# Fitting a nanobody to an acidic, aromatic patch on a cupin

Glutamates like water, while tryptophans and prolines offer surfaces that prefer to be covered. How does a binder bury one kind of side chain without stranding the charge of the other? That is the problem posed by our target, an (S)-ureidoglycine aminohydrolase cupin domain-containing protein from Mycobacteriales.

Target sequence: MTTSTSTSTAVISDARAIELEDWGPLPEATAEPMATAGKKLWTGDGVLEVGLWKCAPGPSRWVFETNESITVLEGRMTVSEEGGQTYDINAGDSAVFAKGWTGTWDIHETILKVYTVF

Starting nanobody: QVQLVESGGGLVQPGGSLRLSCAASRSDVTFYFVGWYRQAPGKERESVASHFSGQPPTYADSVKGRFTISRDNAKNTVYLQMNSLKPEDTAVYYCTTREPGTYKGSWGQGTQVTVSS

This is the structural model for those sequences.
């Protein structure tokens, strides 16, 4: 599977079998190092991007400068919006984090997800 | 992708100070996250200081009150001021950043800090 930057259709087949690149420890981690891996599958103009992301358990803090939709394929986490609600996100679930979202992710089991930045 | 270059490391006595610099290759980069990590021999890389745009900086407990992260946006440079250095601060120090909308952030190659008499 290769990433596309323009007109090609990108299909994620058998996501668990896709070889991911080591993307190093998560900079957003707030405690122990959290290994990450990923693969960009499609990029468009500006911030537009679709990819796969894998992340080891642990807490992290996020400030989103763009919108992001995720679909979790494996693992589970709890996300807590600053000044707001807490949500459990499990395999099979999707979530959208709108621009300006600030909060924490607490990954309990290694996450594998499809993400779309828009 | 932005390239990052750390500098300012060296050998210093306990109690001394160093200022690390992290220069970005592009002047037009907008960063929502900047951070400093370190890796001592035989240990995993750990967070030292971080700064999200629009939020106060955060620090590891082991360096609070001694280290200060700052930025000079005109120079596209992030700094780590390290005071009251201890032998336990000996490590390779890395800066990292992430542009909005990316998961694959950028890391520098590191600069060695050695605190020894």
């Amino acid at each position: 599977m290769t990433t596309s930057t323009s007109t090609s259709t990108a299909v994620i087949s058998d996501a668990r079998a896709i070889e991911l690149e080591d993307w190093g420890p998560l900079p957003e981690a707030t405690a122990e190092p959290m290994a990450t891996a990923g693969k960009k599958l499609w990029t468009g103009d500006g911030v537009l991007e679709v990819g796969l992301w894998k992340c080891a358990p642990g807490p992290s803090r996020w400030v989103f400068e763009t919108n992001e939709s995720i679909t979790v394929l494996e693992g589970r986490m709890t996300v807590s919006e600053e000044g707001g609600q807490t949500y459990d996100i499990n395999a099979g679930d999707s979530a959208v984090f709108a621009k300006g979202w600030t909060g924490t992710w607490d990954i309990h089991e290694t996450i594998l997800k499809v993400y779309t930045v828009f | 992708q932005v390239q990052l270059v750390e500098s300012g490391g060296g050998l210093v006595q306990p109690g001394g100070s160093l200022r690390l610099s992290c220069a970005a290759s592009r002047s037009d980069v907008t960063f929502y996250f900047v951070g400093w990590y370190r890796q001592a021999p035989g240990k995993e890389r750990e967070s030292v200081a971080s700064h999200f745009s629009g939020q106060p900086p955060t620090y590891a407990d082991s360096v609070k009150g001694r280290f200060t992260i700052s930025r000079d946006n005109a120079k596209n440079t992030v700094y780590l001021q390290m005071n009251s250095l201890k032998p336990e601060d000996t490590a390779v120090y890395y800066c990292t950043t992430r542009e909005p909308g990316t998961y694959k952030g950028s890391w520098g190659q590191g600069t060695q800090v050695t605190v020894s008499s």

Every structure and every effect on binding here is a computational prediction, not a measurement. Numbering runs sequentially along each chain, with no antibody scheme. Mutations are always in the binder, and each variant is built on and compared with the best design so far, called the reference.

## 1. Y32R, R98I and K104I

In CDR1, Y32 hydrogen-bonds to target E28 and rests against E65. In CDR3, R98 and K104 form salt bridges with target E28 and E21, and lie against P27 and W23, respectively.

Should these mutations be made, recognition of the target is predicted to deteriorate. No reliable pose emerges. Isoleucine cannot pair with a carboxylate, so losing both salt bridges is a plausible cause.

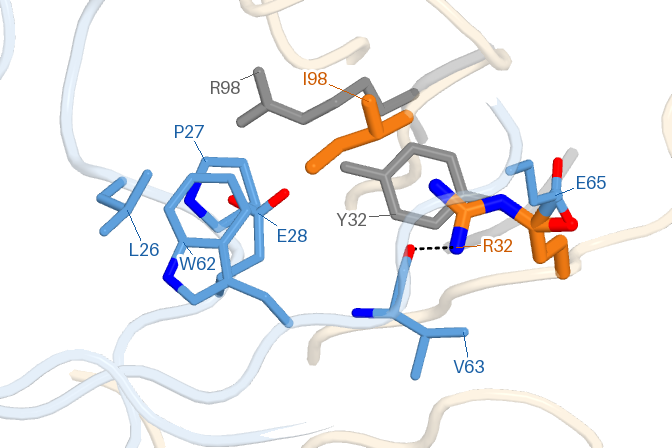
Y32R and R98I near target P27, E28 and E65, with old side chains gray, new ones orange and target residues blue. Each close-up shows one of several predicted models, with close polar atoms joined by dashes; the text follows the consensus of the predictions, so the two can differ.

## 2. R98K and G101L

R98 pairs with target E28, while its CDR3 neighbor G101 only grazes V47, E49, T66 and V117.

The variant's modelled grip neither tightens nor loosens appreciably. K98 keeps the salt bridge and L101 reaches target V47 and T66, but binder Y103 loses contact with target W62. Lysine seems a workable substitute here. The reference stands.

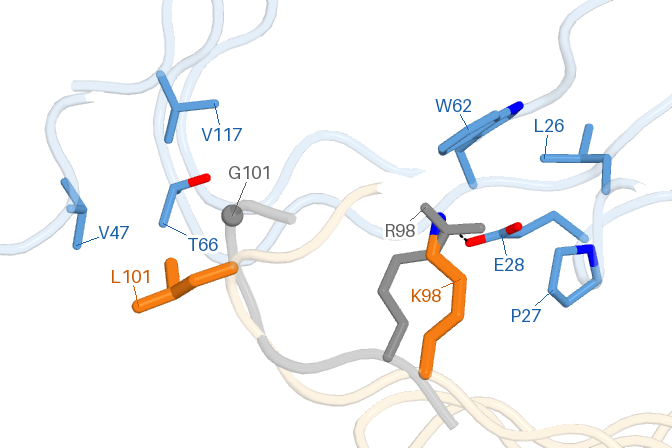
R98K and G101L beside target E28, V47 and T66.

## 3. Q55L

Q55, in CDR2, hydrogen-bonds to target R61.

In this variant, the binder's predicted hold is essentially unchanged. Leucine cannot make that bond and merely brushes target R61, V63, E82 and T102. The bond apparently contributes little, perhaps because water can satisfy the same groups. The reference keeps Q55.

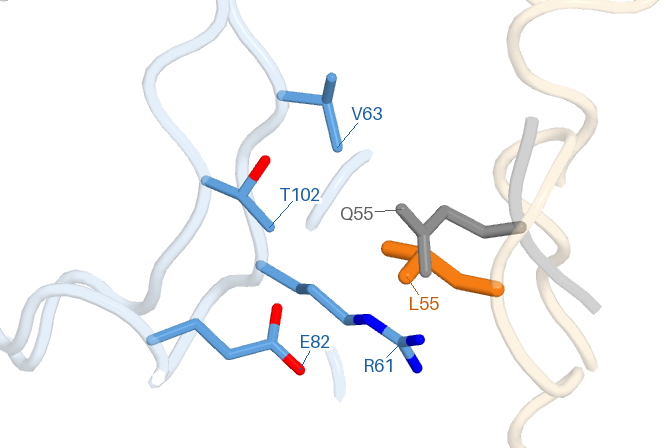
Q55L near target R61 and V63.

## 4. F52L and K104Y

The CDR2 ring of F52 sits against target E28, R61, W62 and V63. K104 contacts target E21 and W23.

With both mutations, computed recognition deteriorates, and the binder's placement becomes uncertain. Leucine offers less flat surface and tyrosine has no positive charge for target E21, so either could be responsible.

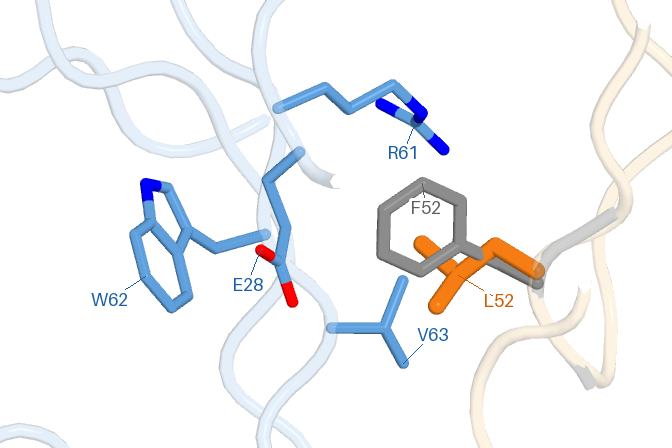
F52L laid onto the earlier pose, beside target E28, R61, W62 and V63.

## 5. F52Y

This mutation adds one hydroxyl to the ring that touches target E28, R61, W62 and V63.

The predicted grip tightens, and this variant becomes the reference. Y52 stays against target W62 and V63 while hydrogen-bonding to E28 and the backbone of R61. In this setting, tyrosine probably helps by satisfying polar neighbors without giving up aromatic packing.

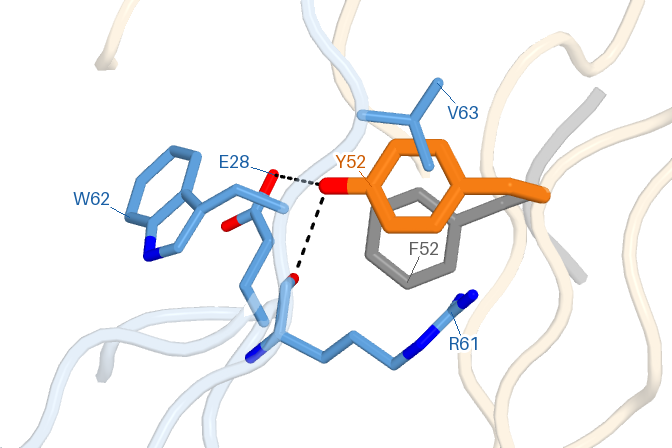
F52Y among target E28, R61, W62 and V63.

## 6. Y52I, T58I, R98E and G101D

Y52 has its two hydrogen bonds, and R98 now lies against target W62 as well as pairing with E28. T58 in CDR2 skims target T30 and R61, and G101 skims E49, T66 and V117.

The binder's hold is expected to be much weaker. No dependable complex is found. Two new carboxylates on a loop facing glutamates would probably be repelled, and the ring at 52 is gone too.

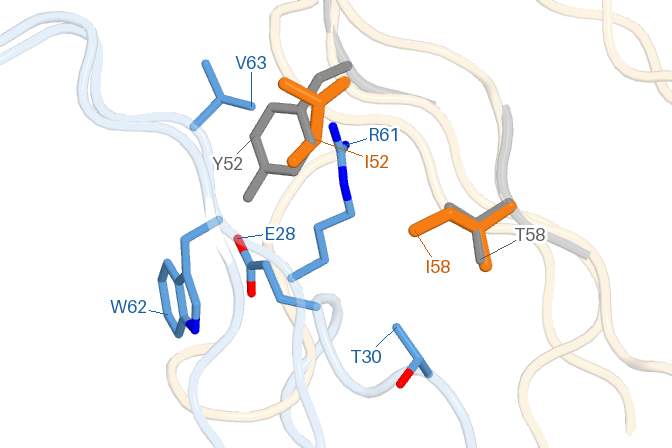
Y52I and T58I laid onto the earlier pose, near target E28, T30 and R61.

## 7. Y52P, Q55F, T58S and R98L

Y52 and Q55 both hydrogen-bond to target R61 and touch V63. T58 is peripheral, and R98 pairs with target E28.

Should all four change, predicted recognition deteriorates sharply, leaving no trustworthy pose. Target E28 loses two polar partners at once, and proline may also distort CDR2.

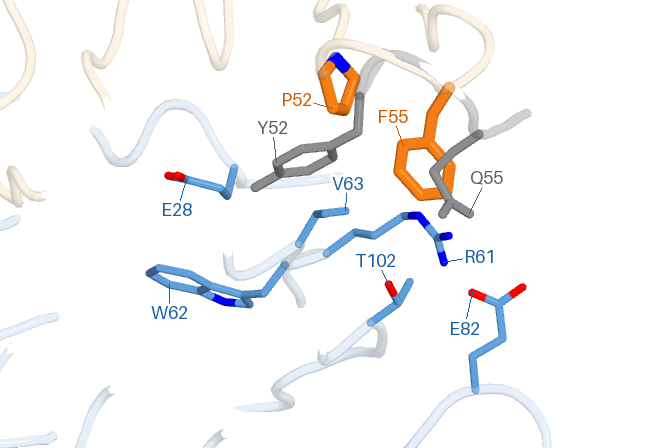
Y52P and Q55F near target E28, R61 and V63.

## 8. Y32I, F33S, P56G and K104H

In this reference, Y32 bonds to the backbone of target V63 and touches E65, while F33 covers P27 and E28. P56 has no lasting contact, and K104 pairs with target E21.

The computed grip loosens greatly, with no settled binding position. Stripping two rings from CDR1 is one likely cost. Histidine, mostly uncharged at neutral pH, is also a poor stand-in for lysine.

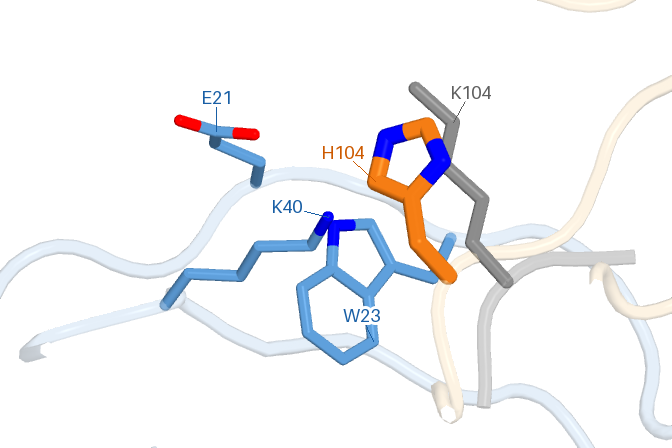
K104H near target E21, W23 and K40.

## 9. R98K and Y103L

R98 meets target E28 and W62. Y103, in CDR3, nestles among target W23, W53, W62 and Y115 and hydrogen-bonds to E68 and K113.

The modelled hold is stronger, making this the new reference. K98 retains the salt bridge and touches target P27. L103 keeps target W23, W53 and Y115 but loses both hydrogen bonds, and binder K104 lets go of target E21. Leucine appears to suit the aromatic pocket, but these contacts do not explain the gain.

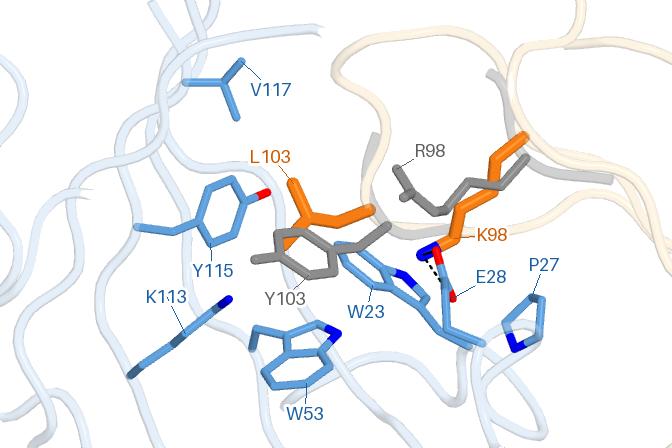
Y103L and R98K with target W23, E28, W53 and Y115.

## 10. Y32E, T96N, L103N and G105P

Y32 touches target E65. In CDR3, T96 lies against target P27, G105 barely reaches it, and L103 occupies the aromatic pocket.

With these mutations, recognition is expected to deteriorate. N96 and P105 both contact target P27. N103 bonds to target E68 and K113 but abandons W23 and W53, while E32 brings a negative charge close to target E65. Repulsion and lost packing may outweigh the new bonds.

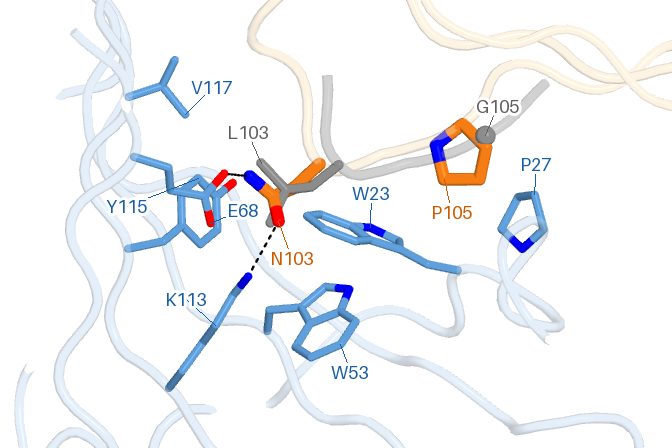
L103N and G105P near target W23, P27, E68 and K113.

## 11. Y52T, P100N, G101H and L103D

Y52 contacts target R61, W62 and V63, and P100 in CDR3 touches E65. G101 grazes target T66 and V117, while L103 sits in the pocket.

The predicted grip loosens. The binder shifts, with T52 bonding to the backbone of target P27 and H101 reaching W62 and E68. N100 has no stable partner, and D103 hardly touches target W23. Vacating two hydrophobic patches probably costs more than the new contacts return.

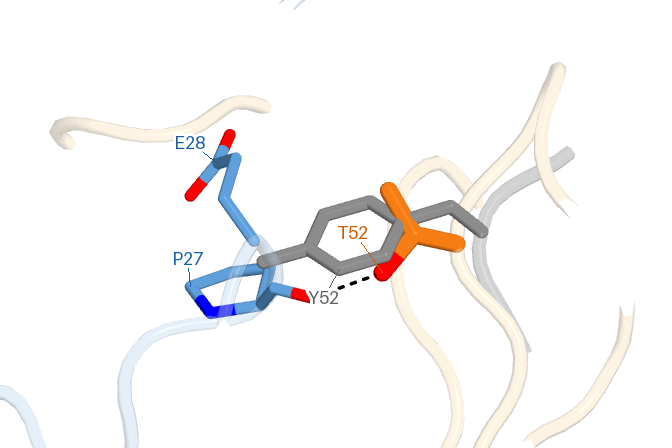
Y52T near target P27 and E28, with the old binder laid onto the new pose.

## 12. F33D, P100Y, G101S and K104P

F33 covers target P27 and E28, P100 meets E65, G101 makes only glancing contacts, and K104 rests on target W23.

The computed hold is far weaker, and no convincing pose remains. Aspartate would put like charge beside target E28, and moving a proline within CDR3 could reshape the loop.

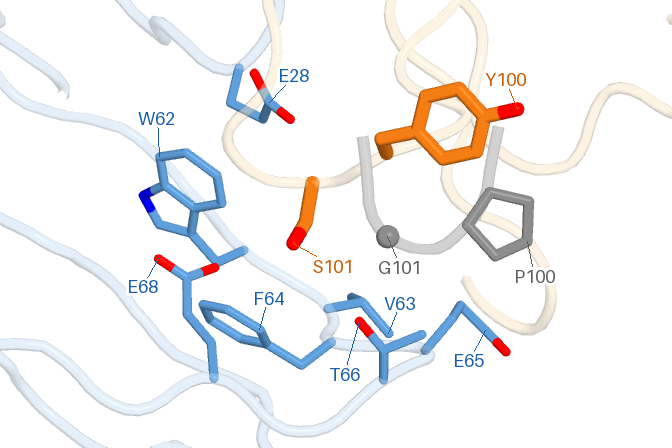
P100Y and G101S laid onto the earlier pose, near target E65, T66 and E68.

## 13. F33Y and G105M

F33 lies against target P27 and E28, and G105 just brushes P27.

Should both be enlarged, modelled recognition deteriorates steeply. The binder cannot be placed with confidence. Extra bulk near target P27 may not fit this reference's arrangement, though no contacts are available to confirm that.

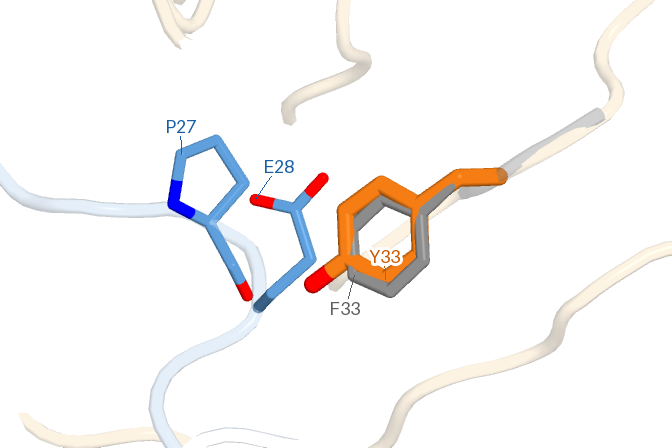
F33Y laid onto the earlier pose, beside target P27 and E28.

## 14. Y52W and G101P

Y52 bonds to the backbone of target R61 and covers W62 and V63. G101 lightly touches target T66 and V117.

The expected grip loosens markedly. W52 contacts target E28, W62 and V63 without the backbone bond, and P101 meets V47, E49 and V117. Binder Q55 and P100 lose their packing on target V63 and E65. A larger ring or a stiffer loop may be displacing its neighbors.

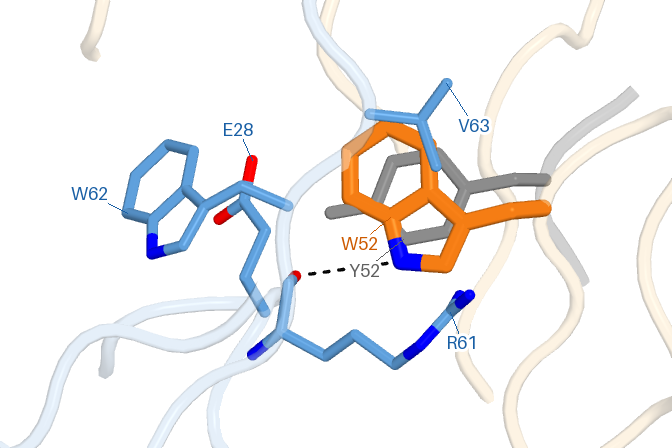
Y52W among target E28, R61, W62 and V63.

## 15. D28N, Y52F and K104R

Binder D28, in CDR1, has no steady contact. Y52 bonds to the backbone of target R61, and K104 touches W23.

The predicted hold is stronger, and all three mutations enter the reference. N28 remains out of contact, F52 lies against target E28, R61, W62 and V63, and R104 restores the salt bridge to E21 while covering W23. That bridge and one fewer negative charge may both help. The hydroxyl at 52 seems dispensable in this combination.

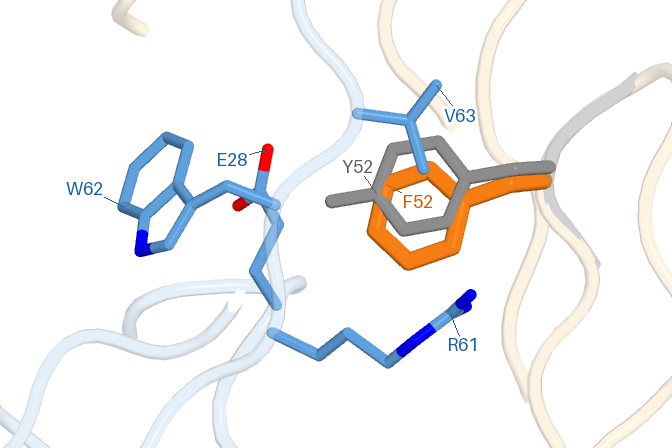
Y52F beside target E28, R61, W62 and V63.

## 16. K98R, P100Y and R104E

K98 and R104 pair with target E28 and E21, respectively, while P100 barely reaches E65.

With this trio, computed recognition deteriorates severely, and no credible pose appears. Arginine has already worked at 98, so suspicion falls on the charge reversal facing target E21 or the replacement of the loop's proline.

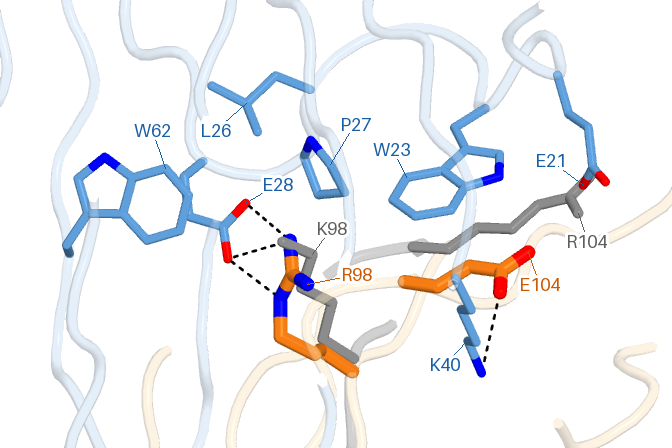
K98R and R104E near target E21, W23 and E28.

## 17. F33Y, K98R, L103Y and G105M

F33 and K98 both touch target P27 and E28. L103 contacts target W53 and Y115, and G105 grazes P27.

The modelled grip tightens, giving a new reference. The pose shifts: Y33 rests on target P27, R98 pairs with E28, and M105 covers G24 and P25. Y103 regains the full pocket and its bonds to target E68 and K113, although framework Y37 loses its backbone bonds to target L26 and P27. F33Y and G105M fared badly in variant 13, so the different surrounding residues and pose may be what accommodates them.

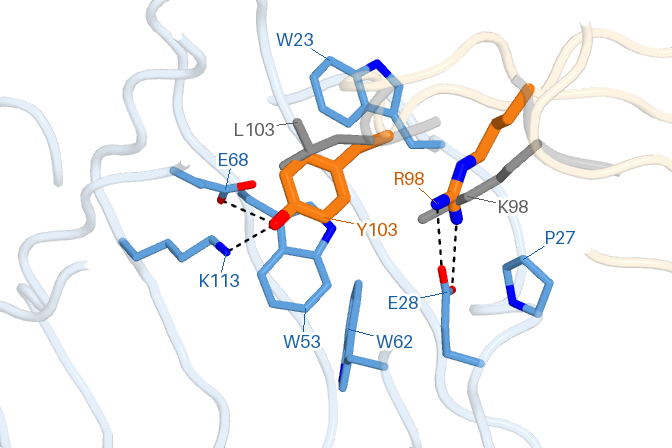
L103Y and K98R with target W23, E28, W53, E68 and K113.

## 18. R98V and R104T

R98 forms a salt bridge with target E28, and R104 now simply lies against W23.

The binder's predicted hold is much weaker, with no well-defined pose. Both replacements are short and uncharged, so they probably neither complement the acidic surface nor span the same distance.

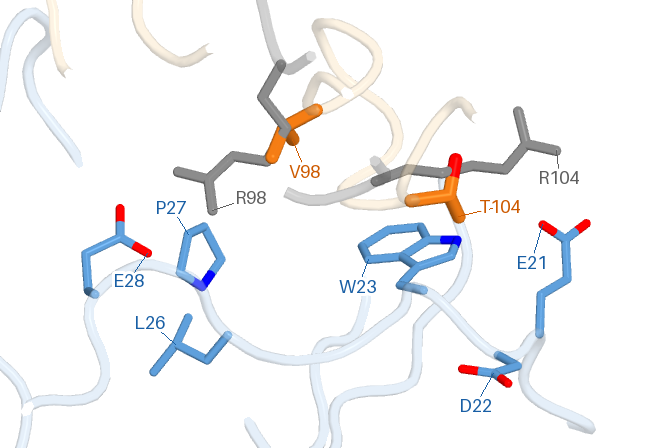
R98V and R104T laid onto the earlier pose, near target E21, W23 and E28.

## What this target wants

The best design is variant 17, with a confidently modelled interface and far better predicted binding than the start. Its net mutations are D28N, F33Y, K104R and G105M.

Final nanobody: QVQLVESGGGLVQPGGSLRLSCAASRSNVTFYYVGWYRQAPGKERESVASHFSGQPPTYADSVKGRFTISRDNAKNTVYLQMNSLKPEDTAVYYCTTREPGTYRMSWGQGTQVTVSS

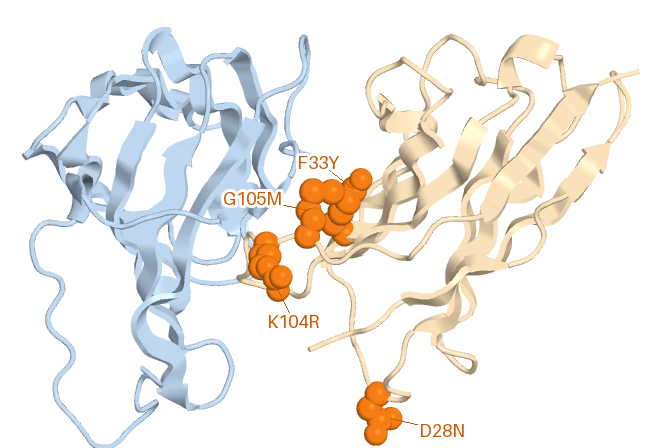
The final complex, with the target pale blue, the binder pale orange and side chains that differ from the start as orange spheres.

The predictions favor long, positive side chains at binder positions 98 and 104, the first pairing with target E28 and the second covering W23 near E21. Every variant lacking lysine or arginine at either position loses a reliable pose, though always with other mutations present.

They also favor a large hydrophobic residue at 103, against target W23, W53 and Y115. Leucine can serve, while tyrosine additionally bonds to target E68 and K113. Position 52 does best with phenylalanine or tyrosine, close to target E28. Binder Y32 contacts target V63 and E65, and Y33, Y37, M105 and framework W107 cover the target's G24 to P27 stretch, with Y33 and M105 depending on context.

The predictions argue against acidic residues facing the target's glutamates, small polar residues in the aromatic pocket, and giving up the rings at 32, 33 and 52. Most of this evidence comes from combined mutations, so each substitution is best judged together with its neighbors.